# Mutating an antibody Fv against the Grb14 Ras-associating domain

A helical lysine, met by both antibody chains, marks this site on the Ras-associating domain of mouse growth factor receptor-bound protein 14 (Grb14). Every structure and outcome here is a computational prediction, with nothing measured at the bench.

Target sequence: KKQVIKVYSEDETSRALEVPSDITARDVCQLLILKNHYVDDNSWTLFEHLSHIGLERTVEDHELPTEVLSHWGVEEDNKLYLRKNYA

Starting Fv: VH: EVQLVESGGGLVQPGRSLRLSCTASGFTFSDYSFSWVRQAPGKGLEWVAEILRLPSFHHTEYAESVKGRFTISRDDSKSIVYLQMNSLRTEDTALYYCTRENRKLNDKRGRNASFYDVWGKGTTVTVSS VL: DIQMTQSPSSVSASVGDRVTITCRASQSVRAYLNWYQQKPGKAPKLLIYAASTLQSGVPSRFSGSGSGTDFTLTISSLQPEDFASYFCQQLYSLVYTFGGGTKVEME

Modelled complex:
């Protein structure tokens, strides 16, 4: 029931995390805050970047990143980013 | 008094299993992450496994040498950290320490420092035929 | 995994000596580097975290420096209670790694 997800930072470094398949985006942010040694900050958010069509959107707290990844095509160079949400 | 007490060590044959326990007292257990660190006789320290606190859903990480054989877990209601060790090998022979991970603000750009500030006395595991 | 190489593996020294221990990482760990002291039969004790910050209660003769891949622990004037083993640890990666240790022993 575990799945690997890869999450990038603004500097293009990444972490490959083995997580439960039902992990929420909020929980992924909390995990990365700890592992990246960030001070707690509720503005950290996952972003989905769809390179093949040039779109980017926030991943809402309740969404499952594993489901987001499941909709990606094999040759689509899509990424999840951890960024502060300035909206 | 802040304290960690390990138990469950002993002499076992290769291929057998043991479960170690680490009982915490004197602090709010659920606020902390924990690790097991081992030290073979006359050797240095080897990090074994980590289990994070909530809200990180108790994420776990393992040293490659134990991955697939050892399982770290925690019971926040009892303030106990466990290490289930399966398929034990002679090279798993060591003193096993339980340790608490603490965090403090390190710089102004939103970074913390992490470190092991509380250690138990350890429990000895000897794997021998 | 990030490899941590400590040197020397041992050093013989006298009370009052300046002792320098180094730790090198196989890739940058930025400043996520801690130093621990361990006396025989005892659990490790934190000395320095974040490469250079002294833990509360640790004497000022201990200091740490470095960032990236190269780190140094210095004991400015060795005291009798400082004969012990010293370990560095990186906490940058998901898997935390200790150096092999340096034993500081009486000459």
């Amino acid at each position: 029931k575990k799945q690997v997800i890869k999450v990038y930072s603004e500097d293009e470094t990444s972490r490959a995390l083995e997580v439960p398949s039902d992990i929420t985006a909020r929980d992924v942010c909390q995990l990365l805050i700890l592992k990246n040694h960030y001070v707690d900050d509720n503005s950290w958010t996952l972003f989905e970047h769809l390179s093949h069509i040039g779109l980017e959107r926030t991943v809402e707290d309740h969404e499952l990143p594993t489901e987001v990844l499941s909709h990606w095509g094999v040759e689509e160079d899509n990424k999840l980013y951890l960024r502060k949400n300035y909206a | 008094e802040v304290q960690l007490v390990e138990s469950g060590g002993g002499l076992v044959q290769p291929g057998r299993s043991l479960r170690l326990s680490c009982t915490a007292s004197g602090f709010t257990f659920s606020d902390y992450s924990f690790s097991w660190v081992r030290q073979a006789p006359g050797k240095g320290l080897e990090w074994v496994a980590e289990i994070l606190r909530l809200p990180s859903f108790h994420h776990t990480e393992y040293a490659e040498s134990v991955k697939g054989r050892f399982t770290i877990s925690r019971d926040d209601s009892k303030s106990i950290v466990y290490l289930q060790m399966n398929s034990l090998r002679t090279e798993d022979t060591a003193l096993y320490y339980c340790t608490r991970e603490n965090r403090k603000l390190n710089d102004k750009r939103g970074r913390n420092a992490s470190f092991y500030d509380v250690w138990g006395k350890g429990t000895t595991v000897t794997v021998s035929s | 995994d990030i490899q941590m190489t400590q040197s020397p593996s041992s050093v013989s020294a006298s009370v009052g000596d300046r002792v320098t221990i180094t730790c090198r990482a196989s890739q940058s760990v930025r400043a996520y580097l801690n130093w621990y002291q361990q006396k025989p039969g005892k659990a490790p004790k934190l000395l320095i975290y974040a490469a250079s910050t002294l833990q509360s209660g640790v004497p000022s003769r201990f200091s740490g420096s470095g960032s990236g891949t190269d780190f140094t622990l210095t004991i400015s004037s060795l005291q009798p209670e400082d004969f012990a083993s010293y370990f560095c640890q990186q906490l940058y990666s998901l898997v935390y790694t200790f150096g092999g240790g340096t034993k500081v022993e009486m000459e």

Residues are numbered sequentially along each chain. The lysine, target Lys35, forms a salt bridge with heavy-chain Glu50 and a hydrogen bond with light-chain Tyr96. CDR-H2 lies against the same helix, while CDR-H3 follows the target loop from His37 to Val39.

## Step 1: heavy-chain Arg53→Met

Methionine at this CDR-H2 position is predicted to weaken binding, so arginine stays. Arginine only grazes target Leu34 and Asp40, and methionine retains just the touch on Leu34. Losing a positive charge near Asp40 may matter, as may the lost packing of heavy-chain Pro55 and Phe57 against target Gln30 and Pro20.

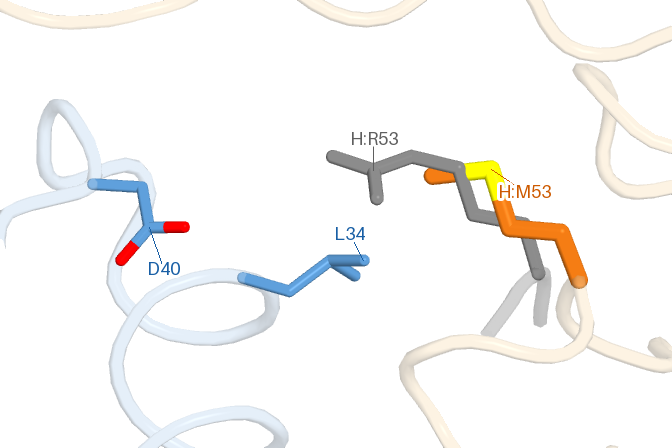
Heavy-chain Arg53→Met, with the old side chain gray, the new one orange, and target Leu34 and Asp40 blue. Only one of the repeated predictions is pictured each time, with dashes for its possible hydrogen bonds; the text counts only contacts that most of the models share.

## Step 2: heavy-chain Phe57→Tyr

Adding a hydroxyl to this CDR-H2 ring is computed to be favorable, and the variant becomes the working design. Phenylalanine rests against target Pro20, Ile23 and Leu31, whereas tyrosine meets Pro20 and Asp27. A ring with a polar tip plausibly suits this border between hydrophobic and charged surface.

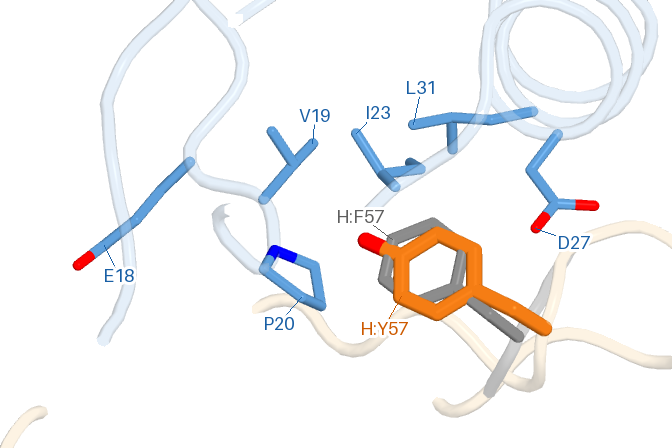
Heavy-chain Phe57→Tyr among target Pro20, Ile23, Asp27 and Leu31.

## Step 3: heavy-chain His59→Met/Arg103→Phe

Together, these CDR-H2 and CDR-H3 mutations are predicted to weaken binding greatly, and both are dropped. In the working design, His59 contacts target Leu31, while Arg103 lies on target Leu34, hydrogen-bonds to the Tyr38 backbone and pairs with Asp40. Phenylalanine cannot supply those polar interactions, but the variant has no reliable placement, and neither mutation can be blamed alone.

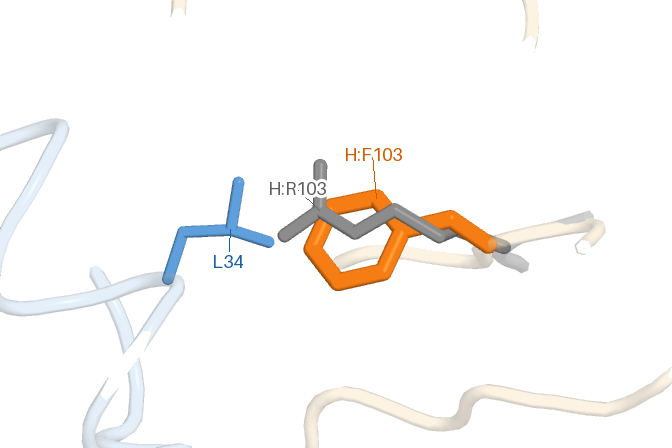
Heavy-chain Arg103→Phe near target Leu34, with the old binder laid onto the new pose.

## Step 4: heavy-chain Leu105→Tyr

Predicted binding is essentially unchanged by tyrosine at this CDR-H3 position. The larger ring turns a glancing contact with target Val39 into real packing, while the salt bridge from heavy-chain Lys67 to target Glu18 disappears. The two effects may cancel, and leucine is retained.

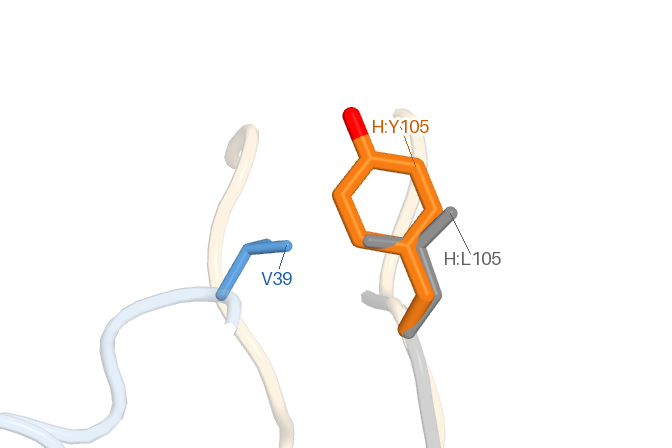
Heavy-chain Leu105→Tyr beside target Val39.

## Step 5: light-chain Tyr32→Ser

Serine in CDR-L1 is computed to be strongly unfavorable and is not kept. Tyrosine leans on target His37, and without it the Fv cannot be placed with confidence. The current design seems to depend on that ring to steady its hold on the target loop.

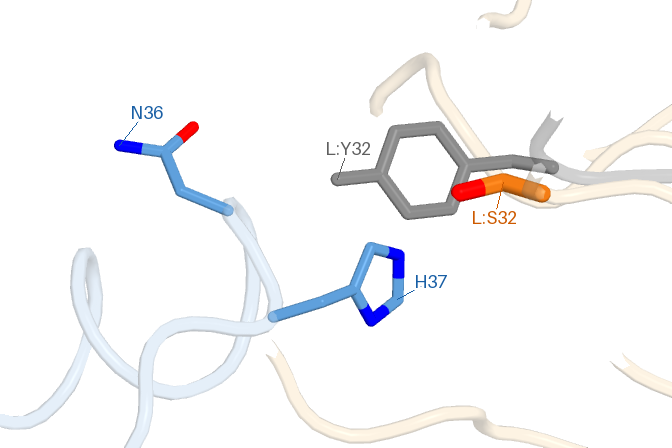
Light-chain Tyr32→Ser with target Asn36 and His37.

## Step 6: heavy-chain Asn112→Leu

This CDR-H3 mutation is predicted to weaken binding, leaving the working design as it is. The main-chain hydrogen bond with target His37 and the packing on Val39 survive, but a bond to the Tyr38 backbone gives way to packing. Heavy-chain Leu52, Arg53 and Ser114 also lose contacts, suggesting that leucine's shape nudges the wider interface out of place.

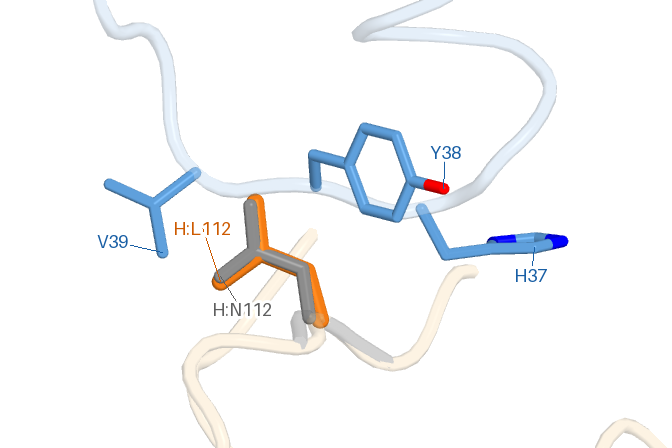
Heavy-chain Asn112→Leu along target His37, Tyr38 and Val39.

## Step 7: heavy-chain Arg53→Leu/light-chain Tyr96→Glu

The pair is computed to be highly unfavorable and is set aside. Arg53, which by now packs against target Leu34 and pairs with Asp40, becomes a leucine that merely brushes Leu34. In CDR-L3, glutamate gives up tyrosine's hydrogen bond to target Lys35 and finds no stable partner, despite its complementary charge. Either loss could contribute.

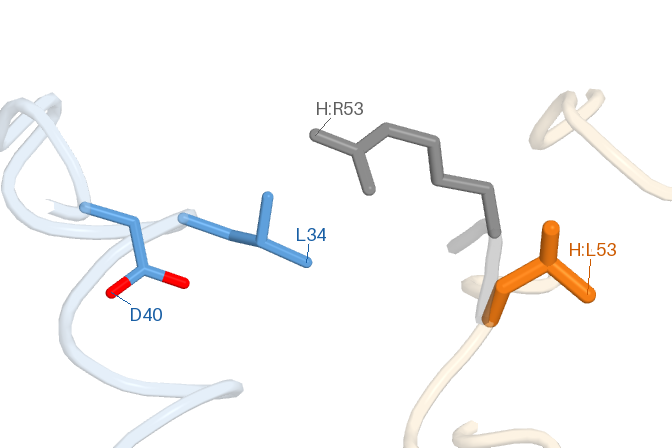
Heavy-chain Arg53→Leu near target Leu34 and Asp40.

## Step 8: heavy-chain Leu52→Ala

Trimming this CDR-H2 side chain is predicted to weaken binding sharply, so alanine is rejected. Leucine covers target Leu34 and Lys35, while the variant yields no trustworthy arrangement of the complex. A methyl group is probably too small to support the loop against the helix.

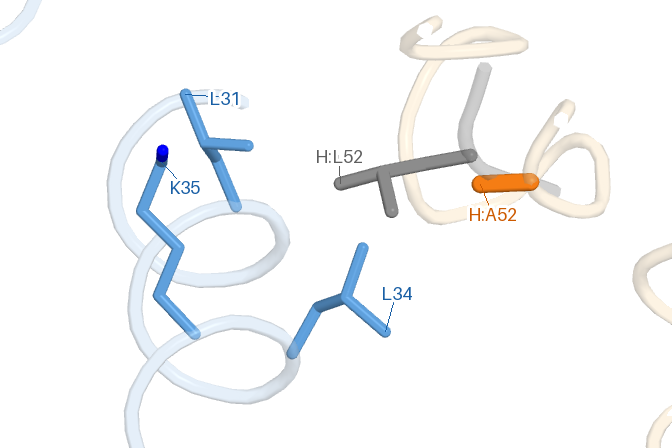
Heavy-chain Leu52→Ala facing target Leu31, Leu34 and Lys35.

## Step 9: heavy-chain Leu52→Ile

Isoleucine at the same position is predicted to strengthen binding and is carried forward. It touches target Leu31, Leu34 and Lys35 only lightly, and heavy-chain Arg53 loses its hold on target Leu34 and Asp40. However, heavy-chain Leu54 now settles onto target Asp27, Gln30 and Leu31. The benefit may come from a β-branched side chain reseating the loop while preserving hydrophobic bulk.

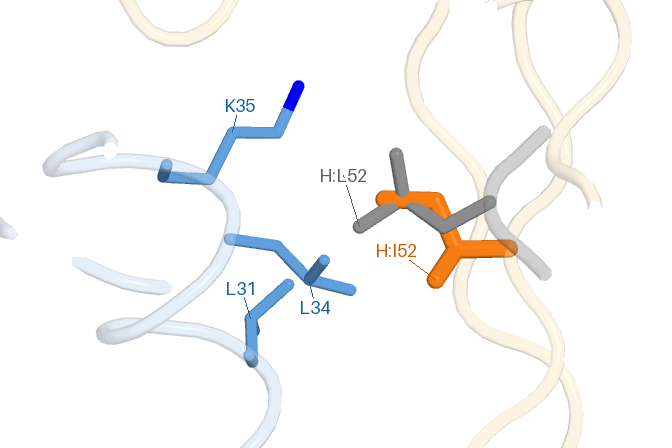
Heavy-chain Leu52→Ile facing target Leu31, Leu34 and Lys35.

## Step 10: heavy-chain His59→Asn/Ser114→Thr

These mutations are computed to be very unfavorable together, and neither is kept. Asparagine still contacts target Leu31, and threonine in CDR-H3 turns a faint contact with target His37 into a hydrogen bond, so the local contacts do not explain the drop. A shift in CDR-H2 might, since Leu54 leaves target Asp27 and Pro55 leaves target Arg26 and Gln30.

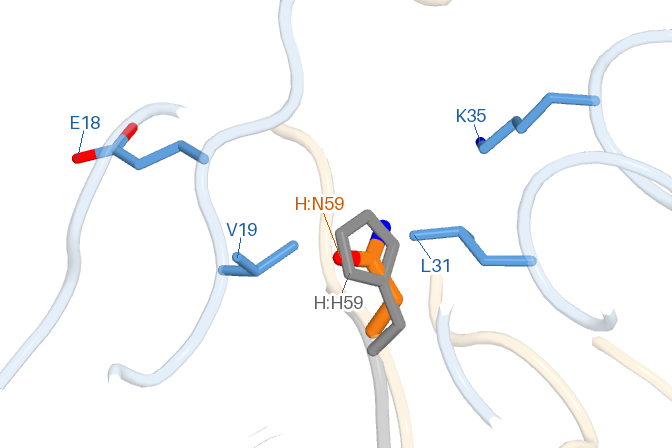
Heavy-chain His59→Asn with target Glu18, Val19, Leu31 and Lys35.

## Step 11: heavy-chain Asn112→Val/Ala113→Asp

This CDR-H3 pair is predicted to strengthen binding slightly and joins the working design. Valine loses the bond to the target Tyr38 backbone, but packs against Val39 and adds to the main-chain hydrogen bonding with His37. Heavy-chain Leu105 also closes onto target Val39. Neither alanine nor aspartate at 113 has a lasting target contact, although an indirect contribution remains possible.

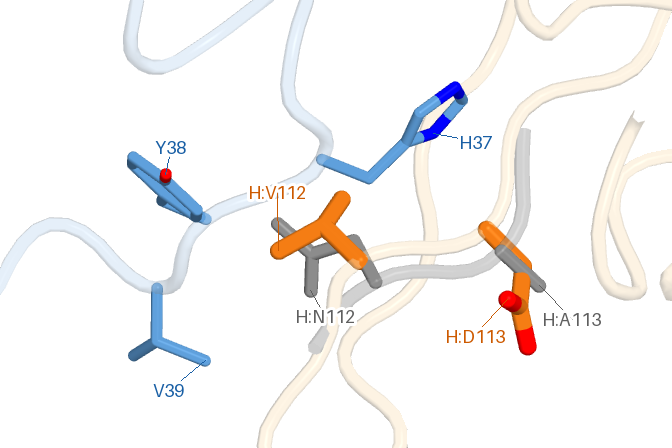
Heavy-chain Asn112→Val/Ala113→Asp along target His37, Tyr38 and Val39.

## Step 12: heavy-chain Ile52→Glu/Ser56→His

Changing both CDR-H2 residues is computed to be unfavorable, so the working design stands. Glutamate gains a salt bridge to target Lys35, and histidine trades serine's hydrogen bonds with target Asp27 for packing on Gln30, Leu31 and Leu34. Meanwhile, heavy-chain Leu54 comes off the helix. The new contacts apparently fail to repay those losses.

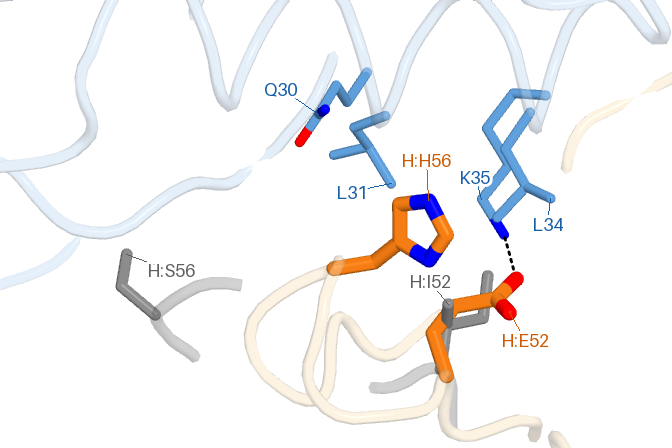
Heavy-chain Ile52→Glu/Ser56→His with target Gln30, Leu31, Leu34 and Lys35, the old binder overlaid on the new pose.

## Step 13: heavy-chain Ser56→Glu

Glutamate here is computed to be about neutral and is not adopted. The backbone hydrogen bond to target Asp27 persists, while serine's side-chain bond is replaced by a close approach of like charges. That tolerance suggests the main chain matters more than the hydroxyl.

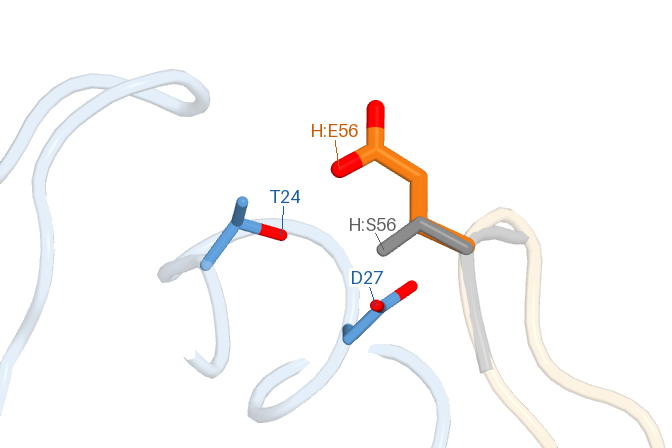
Heavy-chain Ser56→Glu near target Thr24 and Asp27.

## Step 14: light-chain Tyr92→Asp

Predicted binding hardly moves with aspartate in CDR-L3, and tyrosine stays. Aspartate keeps the backbone bond to target Arg15 and adds a salt bridge to it. In a possible offset, light-chain Arg30 loses its pairing with target Asp11 and ends up near the positive Arg15.

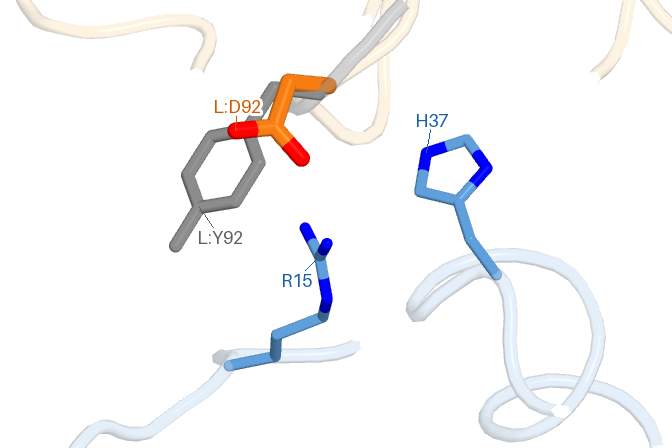
Light-chain Tyr92→Asp with target Arg15 and His37.

## Step 15: light-chain Tyr92→Trp

Tryptophan likewise leaves computed binding about level and is not carried forward. It preserves the backbone bond to target Arg15 and adds packing on Asn36 and His37. Again the salt bridge from light-chain Arg30 to target Asp11 is lost, perhaps cancelling the gain.

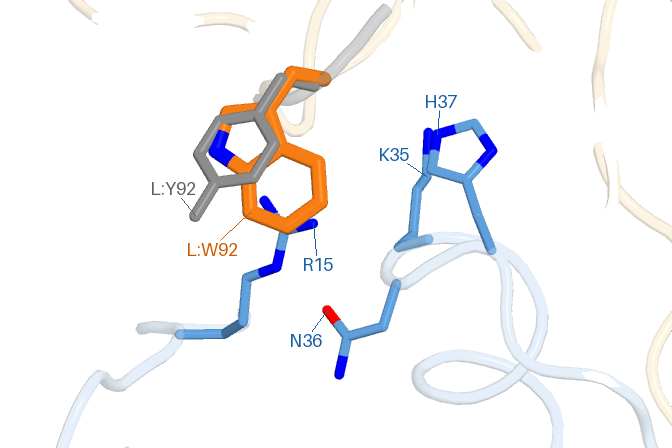
Light-chain Tyr92→Trp among target Arg15, Lys35, Asn36 and His37.

## Step 16: light-chain Leu94→Trp

Enlarging this CDR-L3 residue is predicted to weaken binding, so leucine remains. Leucine nestles among target Arg15, Leu17 and Lys35, with a backbone hydrogen bond to Lys35. Tryptophan also reaches target Leu31 and Leu32, but that bond disappears, along with polar contacts from light-chain Arg30 and Tyr92. Its bulk may displace the light chain.

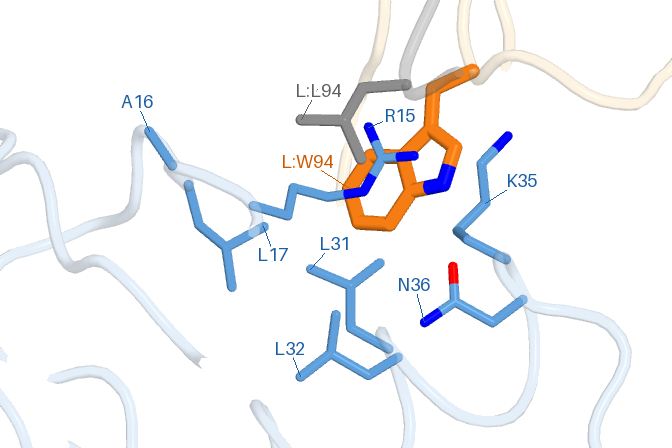
Light-chain Leu94→Trp among target Arg15, Leu17, Leu31, Leu32 and Lys35.

## Step 17: light-chain Tyr32→Ser

Repeated on the current working design, this mutation makes little difference to predicted binding and is not adopted. Serine hydrogen-bonds to target His37 in place of the ring's packing, and heavy-chain Arg111 now rests against that histidine. The contrast with step 5 suggests that the heavy-chain mutations accepted since then reduce reliance on the tyrosine.

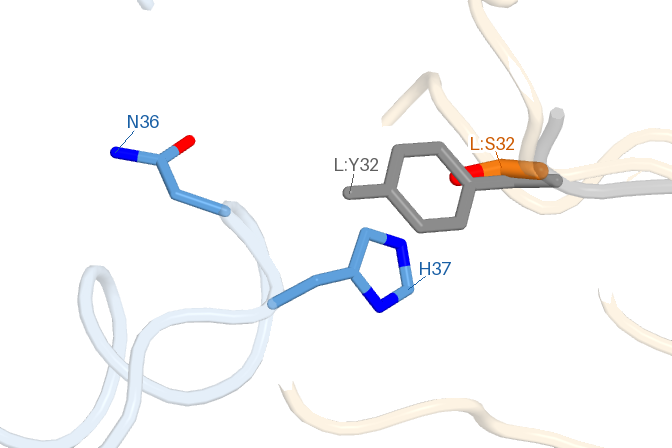
Light-chain Tyr32→Ser beside target Asn36 and His37.

## The resulting design and what the target favors

The best design is that of step 11, carrying heavy-chain Leu52→Ile/Phe57→Tyr/Asn112→Val/Ala113→Asp. It is predicted to bind far better than the starting Fv, through a confidently modelled interface.

Final Fv: VH: EVQLVESGGGLVQPGRSLRLSCTASGFTFSDYSFSWVRQAPGKGLEWVAEIIRLPSYHHTEYAESVKGRFTISRDDSKSIVYLQMNSLRTEDTALYYCTRENRKLNDKRGRVDSFYDVWGKGTTVTVSS VL: DIQMTQSPSSVSASVGDRVTITCRASQSVRAYLNWYQQKPGKAPKLLIYAASTLQSGVPSRFSGSGSGTDFTLTISSLQPEDFASYFCQQLYSLVYTFGGGTKVEME

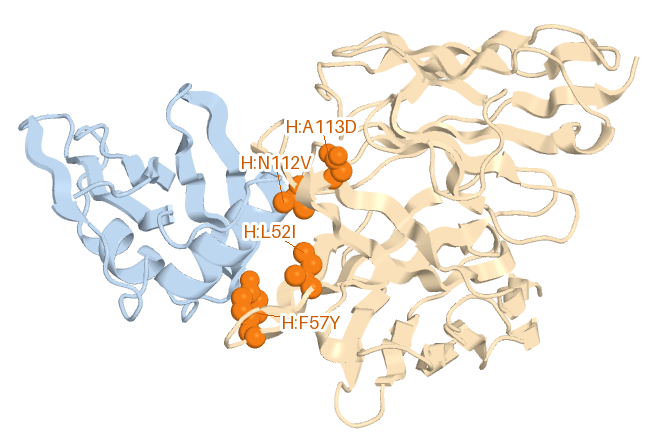
The whole final complex, with the target pale blue, the binder pale orange and side chains that differ from the start as orange spheres.

Along the target helix, the predictions favor a well-seated CDR-H2: isoleucine at heavy-chain 52, Leu54 and Pro55 lying on the helix, and tyrosine at 57 beside target Pro20 and Asp27. Target Lys35 stays surrounded by heavy-chain Glu50, light-chain Tyr96 and a moderately sized hydrophobic residue at light-chain 94. At target His37 and Val39, backbone hydrogen bonding and compact packing do best, with a slight edge for heavy-chain Val112 and Asp113 together.

Heavy-chain 56 and 105 and light-chain 92 tolerate the single mutations tried, while the need for a ring at light-chain 32 depends on the rest of the design. The predictions disfavor alanine at heavy-chain 52, methionine at 53, leucine at 112 and tryptophan at light-chain 94. Replacing heavy-chain His59 or Arg103, or light-chain Tyr96, also looks risky, though that evidence comes only from paired mutations. Extra packing or a new salt bridge does not reliably improve predicted binding when neighboring contacts are lost in exchange.